The target was bacterial dihydrofolate reductase.

Target sequence: MSVHLIWAQAHRRVIGAGGDIPWHVPGEQAIFKERTAGSTVVMGRATWDSLPRRPLPGRRNVVLTRDPGWTGDGAHVVHSPDLIGEVDFWVIGGAAVYQLFLPVAEHIVRTSIELDVEGDTFAPELGPDWKVTASTGWLTAPNGIRYVVEDLARV

Starting minibinder sequence: SVSEMSREDLIDMAALMLMMKIIRRYKSSKKSEAAVREQYRKMLEGMTYREQKEMLRELLRSSQ

A model of the two together, with the target as the first chain:
């Protein structure tokens, strides 16, 4: 069993503002797709609602919610973090769901975007037991935005 | 009853139940149960009293 977290953050760990992602980084979505393709993805309601396409194609979409009556077309709905039936999965947001799975996560894929943006939703702070194990080095998107993709593991 | 529990007792019980449910399911080999429980305590401390009650009620309902 493996729990993976994946997110993109601006400066100061911003991952969202007003229910949206406050940037556009061409190429970043391709990394997300490549890393999660064919996998189970786990998300909260707000993240599901923010998806440009629901469900994300080629992936089992699991939505964790406390609302017992909620449904989403193409969503597998769960009400408990033990996610019975899931073997390996990627947590794709939001902030509360990252916090919930961080204690048992084994792997993080973090994209750091070189932008100052205002936001109300933040990636979790990582303790010293998380180490970068691989990095793309700084990349430049077609629109000039700089970013880096890092793999982290717990040591 | 959950309605009558102090904030500290809610956090303690919810952290314990989350730790037991998550460790048993995902078999975290790199962290002690005490360390995982403490991480959940910190997460719960950042919630409102209402959110803490709702979390514990769901954990109790889902435990078999």
């Amino acid at each position: 069993m493996s729990v993976h977290l994946i997110w993109a953050q601006a400066h100061r760990r911003v991952i969202g503002a007003g229910g949206d992602i406050p940037w556009h980084v061409p190429g970043e979505q391709a990394i997300f797709k490549e890393r999660t393709a064919g996998s189970t993805v786990v998300m909260g309601r707000a993240t599901w609602d923010s998806l440009p396409r629901r469900p994300l194609p080629g992936r089992r979409n699991v939505v964790l919610t406390r609302d017992p009556g909620w449904t989403g077309d193409g969503a597998h709905v769960v009400h408990s973090p033990d996610l019975i039936g899931e073997v390996d999965f990627w947590v794709i947001g939001g902030a509360a769901v990252y916090q919930l799975f961080l204690p048992v996560a084994e792997h993080i894929v973090r994209t750091s975007i070189e932008l100052d943006v205002e936001g109300d939703t933040f990636a979790p702070e990582l303790g010293p037991d998380w180490k970068v194990t691989a990095s793309t080095g700084w990349l430049t998107a077609p629109n000039g935005i700089r970013y880096v993709v890092e793999d982290l593991a717990r040591v | 009853s959950v309605s009558e529990m102090s904030r500290e007792d809610l956090i303690d019980m919810a952290a314990l139940m989350l730790m037991m449910k998550i460790i048993r399911r995902y078999k975290s080999s790199k962290k002690s149960e005490a360390a995982v429980r403490e991480q959940y305590r910190k997460m719960l401390e950042g919630m409102t009293y209402r959110e803490q009650k709702e979390m514990l009620r769901e954990l109790l309902r889902s435990s078999q």

Every structure and outcome here was computed, and none was measured in a laboratory.

## Mutant 1: E58A

The starting design had no reliable placement on the target, so E58, in the binder's third helix, had no contacts to assign. On this prediction, E58A would make binding about the same, and the starting design was retained. A58 only grazed target H79, apparently too little contact to matter.

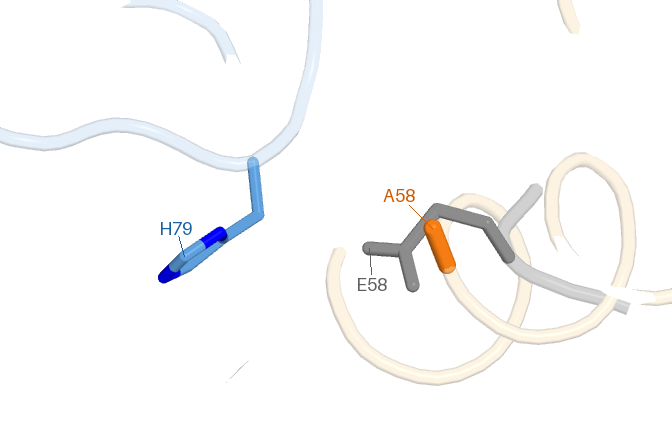
E58A near target H79, with the old side chain in gray, the new one in orange and the target in blue. The close-ups each come from a single predicted structure, whose polar contacts are dashed; the text counts only contacts that most of the models share.

## Mutant 2: Y40R

Y40R put a positive charge in place of an aromatic ring in the binder's second helix, where no partners were yet defined. Carrying Y40R, the binder was predicted to be weaker than the starting design, and the substitution was dropped. Its placement remained uncertain, so no contact explained the loss.

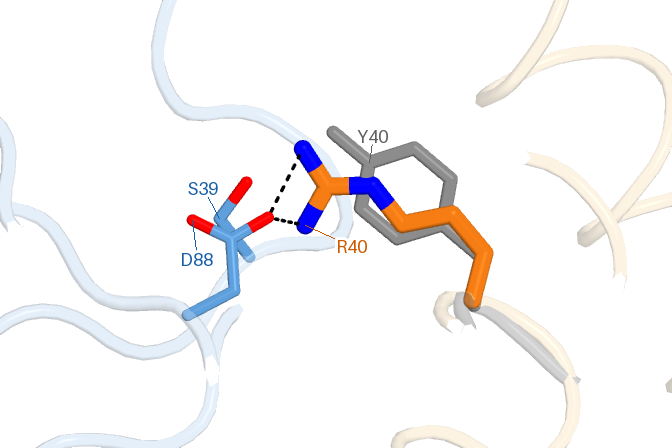
Y40R with target S39 and D88, the old binder superimposed on the new pose.

## Mutant 3: R25N

R25N swapped a long, charged side chain in the binder's first helix, also without defined partners, for a short amide. The mutant was expected to bind about as avidly as the starting design and was not kept. N25 rested against target D82, with no evident benefit.

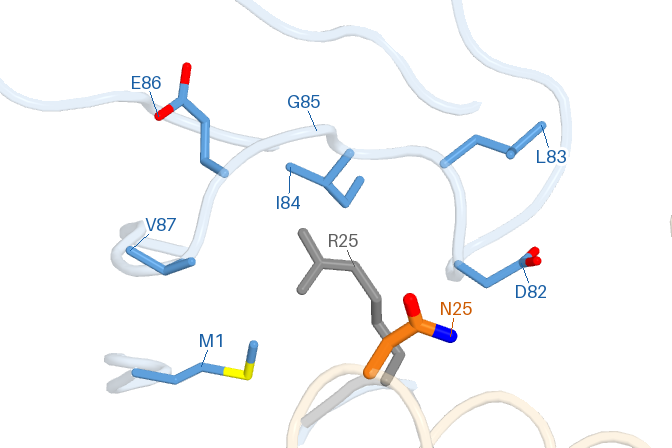
R25N with target M1 and the stretch from D82 to V87.

## Mutant 4: K31Q

K31Q removed a positive charge from a binder loop whose contacts were still unsettled. Per the model, it probably enhanced recognition of the target, and this mutant became the best design so far.

Q31 hydrogen-bonded to the backbone of target P103 and to target R154, against which it also packed. A lysine would tend to repel that arginine, whereas a neutral amide can both donate and accept hydrogen bonds. This may have helped the binder settle into a defined position.

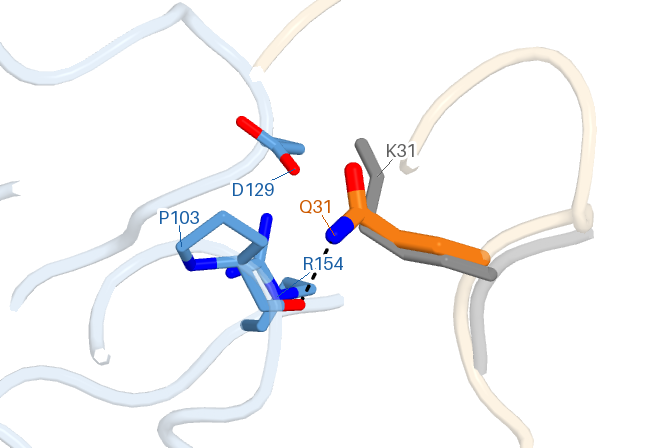
K31Q with target P103, D129 and R154.

## Mutant 5: Y26L

Y26L replaced a first-helix tyrosine that lay among target M1, V3, D82, F89, F101 and V104 and hydrogen-bonded to the backbone of target P81 and D82. Applied to the best design so far, it disfavored predicted binding and was discarded.

The binder no longer had a dependable placement. Leucine is hydrophobic too, but it lacks the broad ring and the hydroxyl that probably let tyrosine fill this patch and reach the backbone.

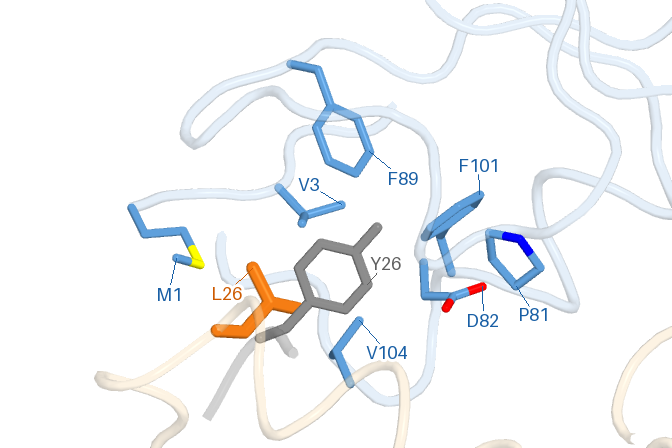
Y26L with target M1, V3, P81, D82, F89, F101 and V104.

## Mutant 6: K21D+K30D+Y40I

Binder K21, in the first helix, lay against target P81 and D82 and formed a salt bridge with the latter. The binder's loop residue K30 brushed target R154, while its Y40 packed against target L100 and P103 and hydrogen-bonded to the L100 backbone. K21D+K30D+Y40I greatly reduced predicted affinity and was rejected.

No convincing binding position emerged. An aspartate facing target D82 could have been repelled, and isoleucine could not supply the tyrosine's hydrogen bond, but the individual effects were not separated.

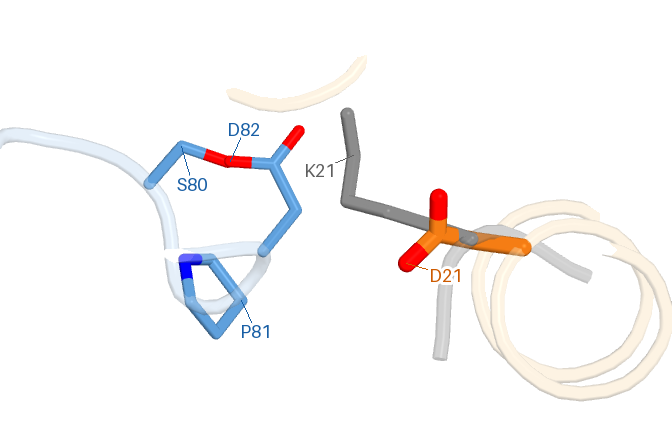
K21D with target S80, P81 and D82, the mutant superimposed on the earlier design's pose.

## Mutant 7: I22A+Y26K

I22A+Y26K shortened binder I22, which touched target P81 and V104, and replaced the tyrosine one helical turn away on the same hydrophobic patch. On this prediction, the pair would make binding much weaker, so it was not carried forward.

The binder's position again became uncertain. Removing nonpolar surface while bringing a charge into an oily patch was a plausible cause, though neither substitution was tested alone.

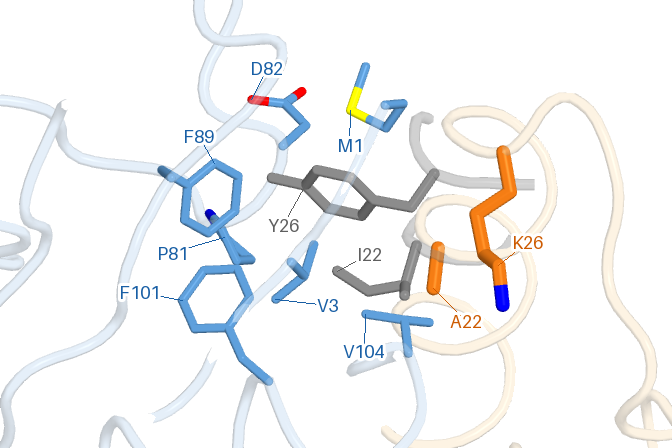
I22A+Y26K superimposed on the earlier design's pose, with target M1, V3, P81, D82, F89, F101 and V104.

## Mutant 8: R25S+Y40L

Binder R25 lay along target M1 and D82 and hydrogen-bonded to the backbone of target D82, L83 and E86, while binder Y40 met target L100 and P103. Carrying R25S+Y40L, the binder was modelled as weaker than the best design so far, and the pair was set aside.

The mutant had no well-defined placement. Serine lacks arginine's reach and leucine lacks tyrosine's hydroxyl, so either could have cost bonds to the target's backbone.

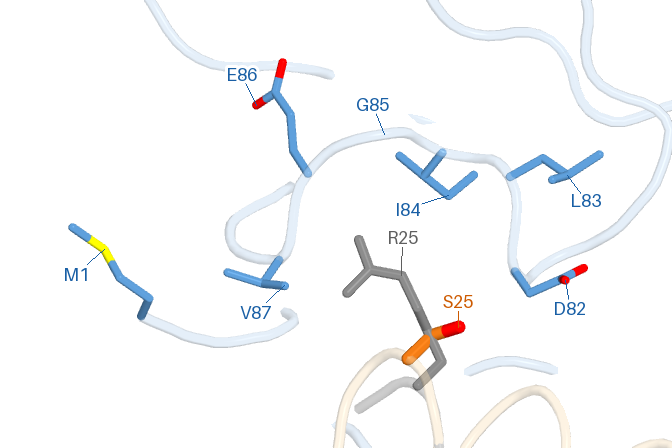
R25S with target M1 and the stretch from D82 to V87.

## Mutant 9: I22M

I22M put a longer, unbranched side chain at the first-helix position that touched target P81 and V104. The binder with I22M was expected to bind far more avidly than the best design so far, and the substitution was kept alongside K31Q.

M22 held both earlier contacts and also reached target F101. Flexible methionine probably fitted the hollow beside binder Y26 more fully than isoleucine, and its sulfur is well suited to lying against aromatic rings.

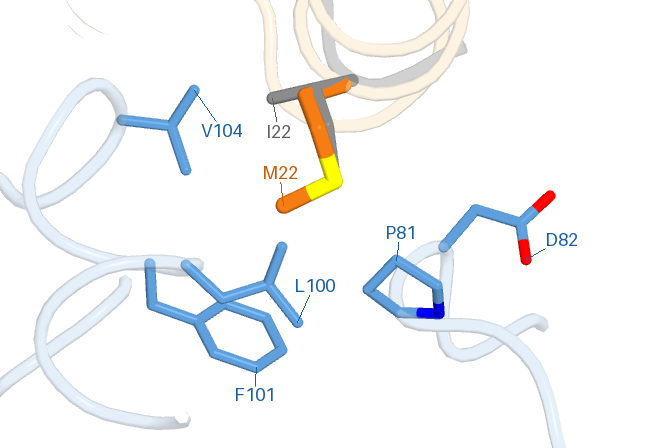
I22M with target P81, D82, L100, F101 and V104.

## Mutant 10: Y40I+M43L

Y40I+M43L altered two neighbors on the binder's second helix: Y40, which engaged target L100 and P103, and M43, which rested on target Q99 and L100. Per the model, the pair probably impaired recognition severely, and it was dropped.

The binder could no longer be placed with confidence. Every mutant lacking Y40 had fared worse, suggesting a need for its ring or hydroxyl, although M43L may have contributed here.

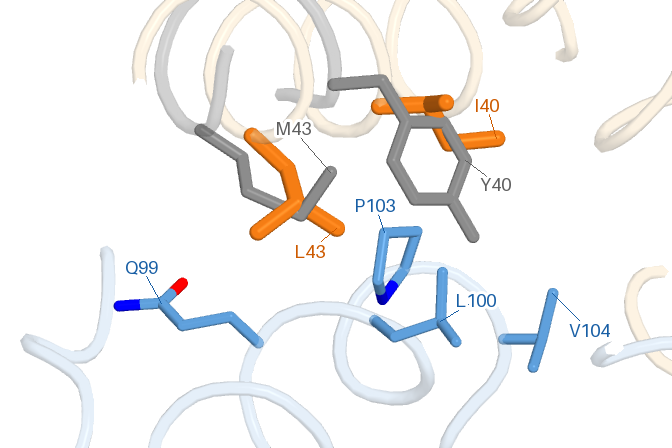
Y40I+M43L with target Q99, L100, P103 and V104.

## Mutant 11: K21L+E58D

Binder K21 still touched target P81 and formed its salt bridge with target D82, while binder E58 leaned on target R66. Applied to the best design so far, K21L+E58D favored binding in the prediction, and both substitutions were carried forward.

L21 kept the packing against target P81 and D82 without the charge pair, and D58 formed a salt bridge with target R66. Binder R25 lost its hydrogen bonds to the backbone of target L83 and E86. The new bridge, leucine's nonpolar surface or both may have outweighed these losses.

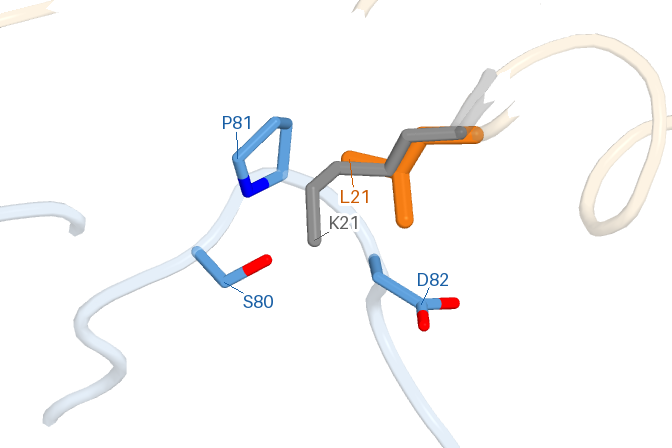
K21L with target S80, P81 and D82.

## Mutant 12: R24K

Binder R24, in the first helix, made no lasting contact with the target. The R24K substitution was roughly neutral with respect to predicted affinity and was not adopted. K24 found no steady partner either, and keeping the charge at such a position presumably changed little.

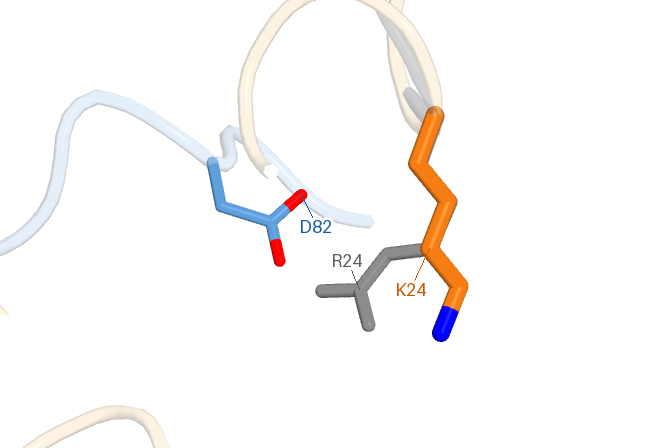
R24K with target D82.

## Mutant 13: E54D

E54D shortened an acidic side chain in the binder's third helix that only skimmed target R66. On this prediction, it would make binding essentially no different, so the best design so far stood.

D54 packed against target R66 and formed a salt bridge with it. That arginine already paired with binder D58, so a second acidic partner may have added little.

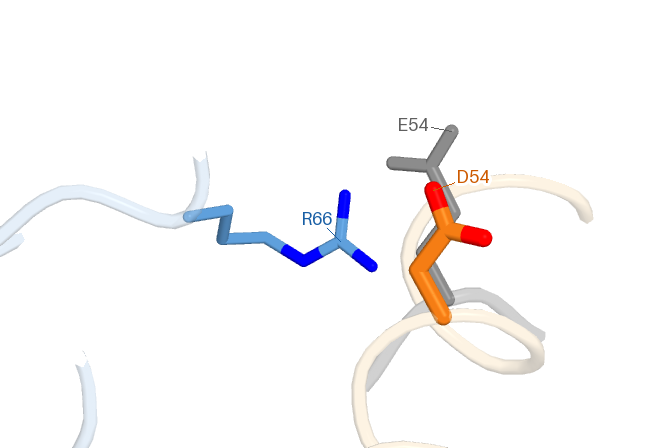
E54D with target R66.

## Mutant 14: M55D

M55D introduced an acid at a third-helix position with no persistent target contact. Carrying it, the binder was predicted to be far weaker than the best design so far, and the mutant was rejected.

D55 formed a salt bridge with target R66, so the contacts did not explain the loss. Methionine may have supported the binder's own fold, which a charged residue poorly suited to helices could have disturbed.

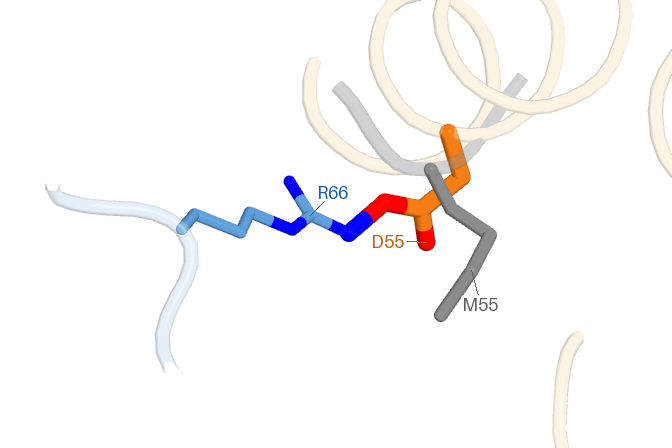
M55D with target R66.

## Mutant 15: E51L

E51L put a hydrophobic side chain in place of a third-helix glutamate that had no regular partner on the target. The mutant was expected to bind about as avidly as the best design so far and was not retained. L51 also made no stable contact, which probably left its nonpolar surface unused.

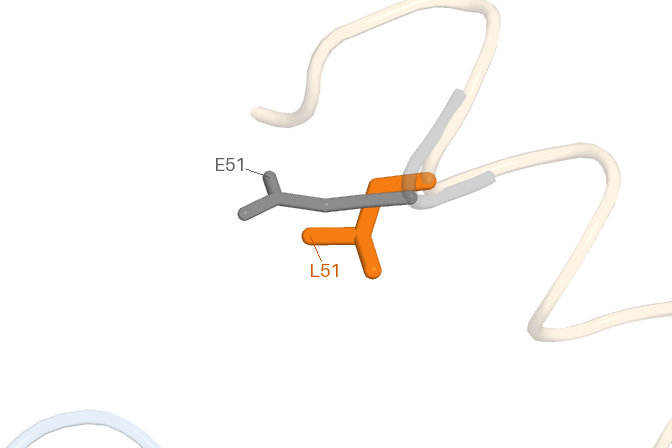
E51L, with no target residue close enough to be drawn.

## Mutant 16: K27G+E51D+E54D

Neither binder K27, in the loop after the first helix, nor binder E51 touched the target consistently, and binder E54 just reached target R66. Per the model, K27G+E51D+E54D probably enhanced recognition, and all three substitutions were kept.

G27 lightly touched target V104, D51 remained without a partner, and D54 packed and formed a salt bridge with target R66. Binder S29 gained hydrogen bonds to target R154 and the backbone of target A105, and binder R25 regained its bond to the backbone of target E86. Glycine may have let the loop settle closer. E54D alone had made little difference, but the gain could not be assigned to any single substitution.

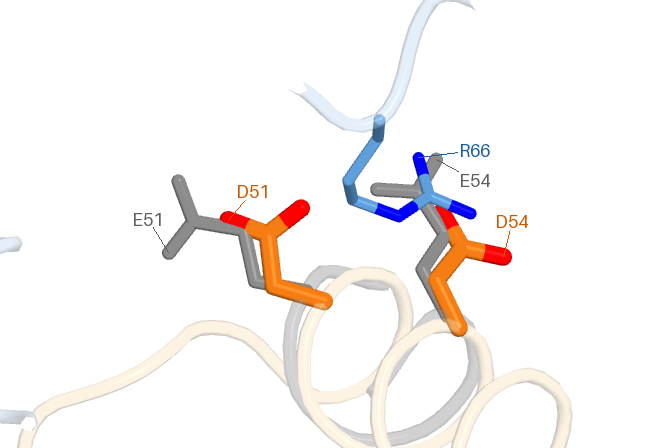
E51D+E54D with target R66.

## What this target wants from a binder

The best design overall carried K21L+I22M+K27G+K31Q+E51D+E54D+E58D. It had a confidently modelled interface and was predicted to bind far better than the starting design.

Final sequence: SVSEMSREDLIDMAALMLMMLMIRRYGSSKQSEAAVREQYRKMLEGMTYRDQKDMLRDLLRSSQ

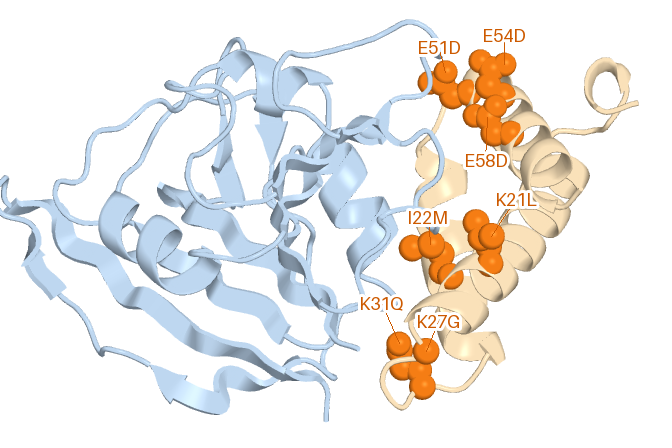
The final complex, with the target in pale blue, the binder in pale orange and the side chains that differ from the start as orange spheres.

The predictions favored close hydrophobic packing around target P81, F101 and V104, supplied by a flexible methionine at binder position 22 and a tyrosine at 26 that also bonded to the target's backbone. Beside them, binder L18, Q39, Y40 and M43 covered target Q99, L100 and P103, with tyrosine the preferred residue among those tried at 40.

Around this center, the favored design used hydrogen bonds: a neutral amide at binder position 31 and a serine at 29 engaged target R154 and nearby backbone, and binder R25 reached the backbone of target D82 and E86. Leucine at binder position 21, glycine at 27 and aspartates at 54 and 58, the last two facing target R66, were favored only as parts of combinations.

The predictions argued against replacing binder Y26 or Y40, putting aspartate in place of binder M55 and, less certainly, shrinking binder position 22 or placing an acid opposite target D82. An extra salt bridge to target R66 was not enough by itself to improve predicted binding.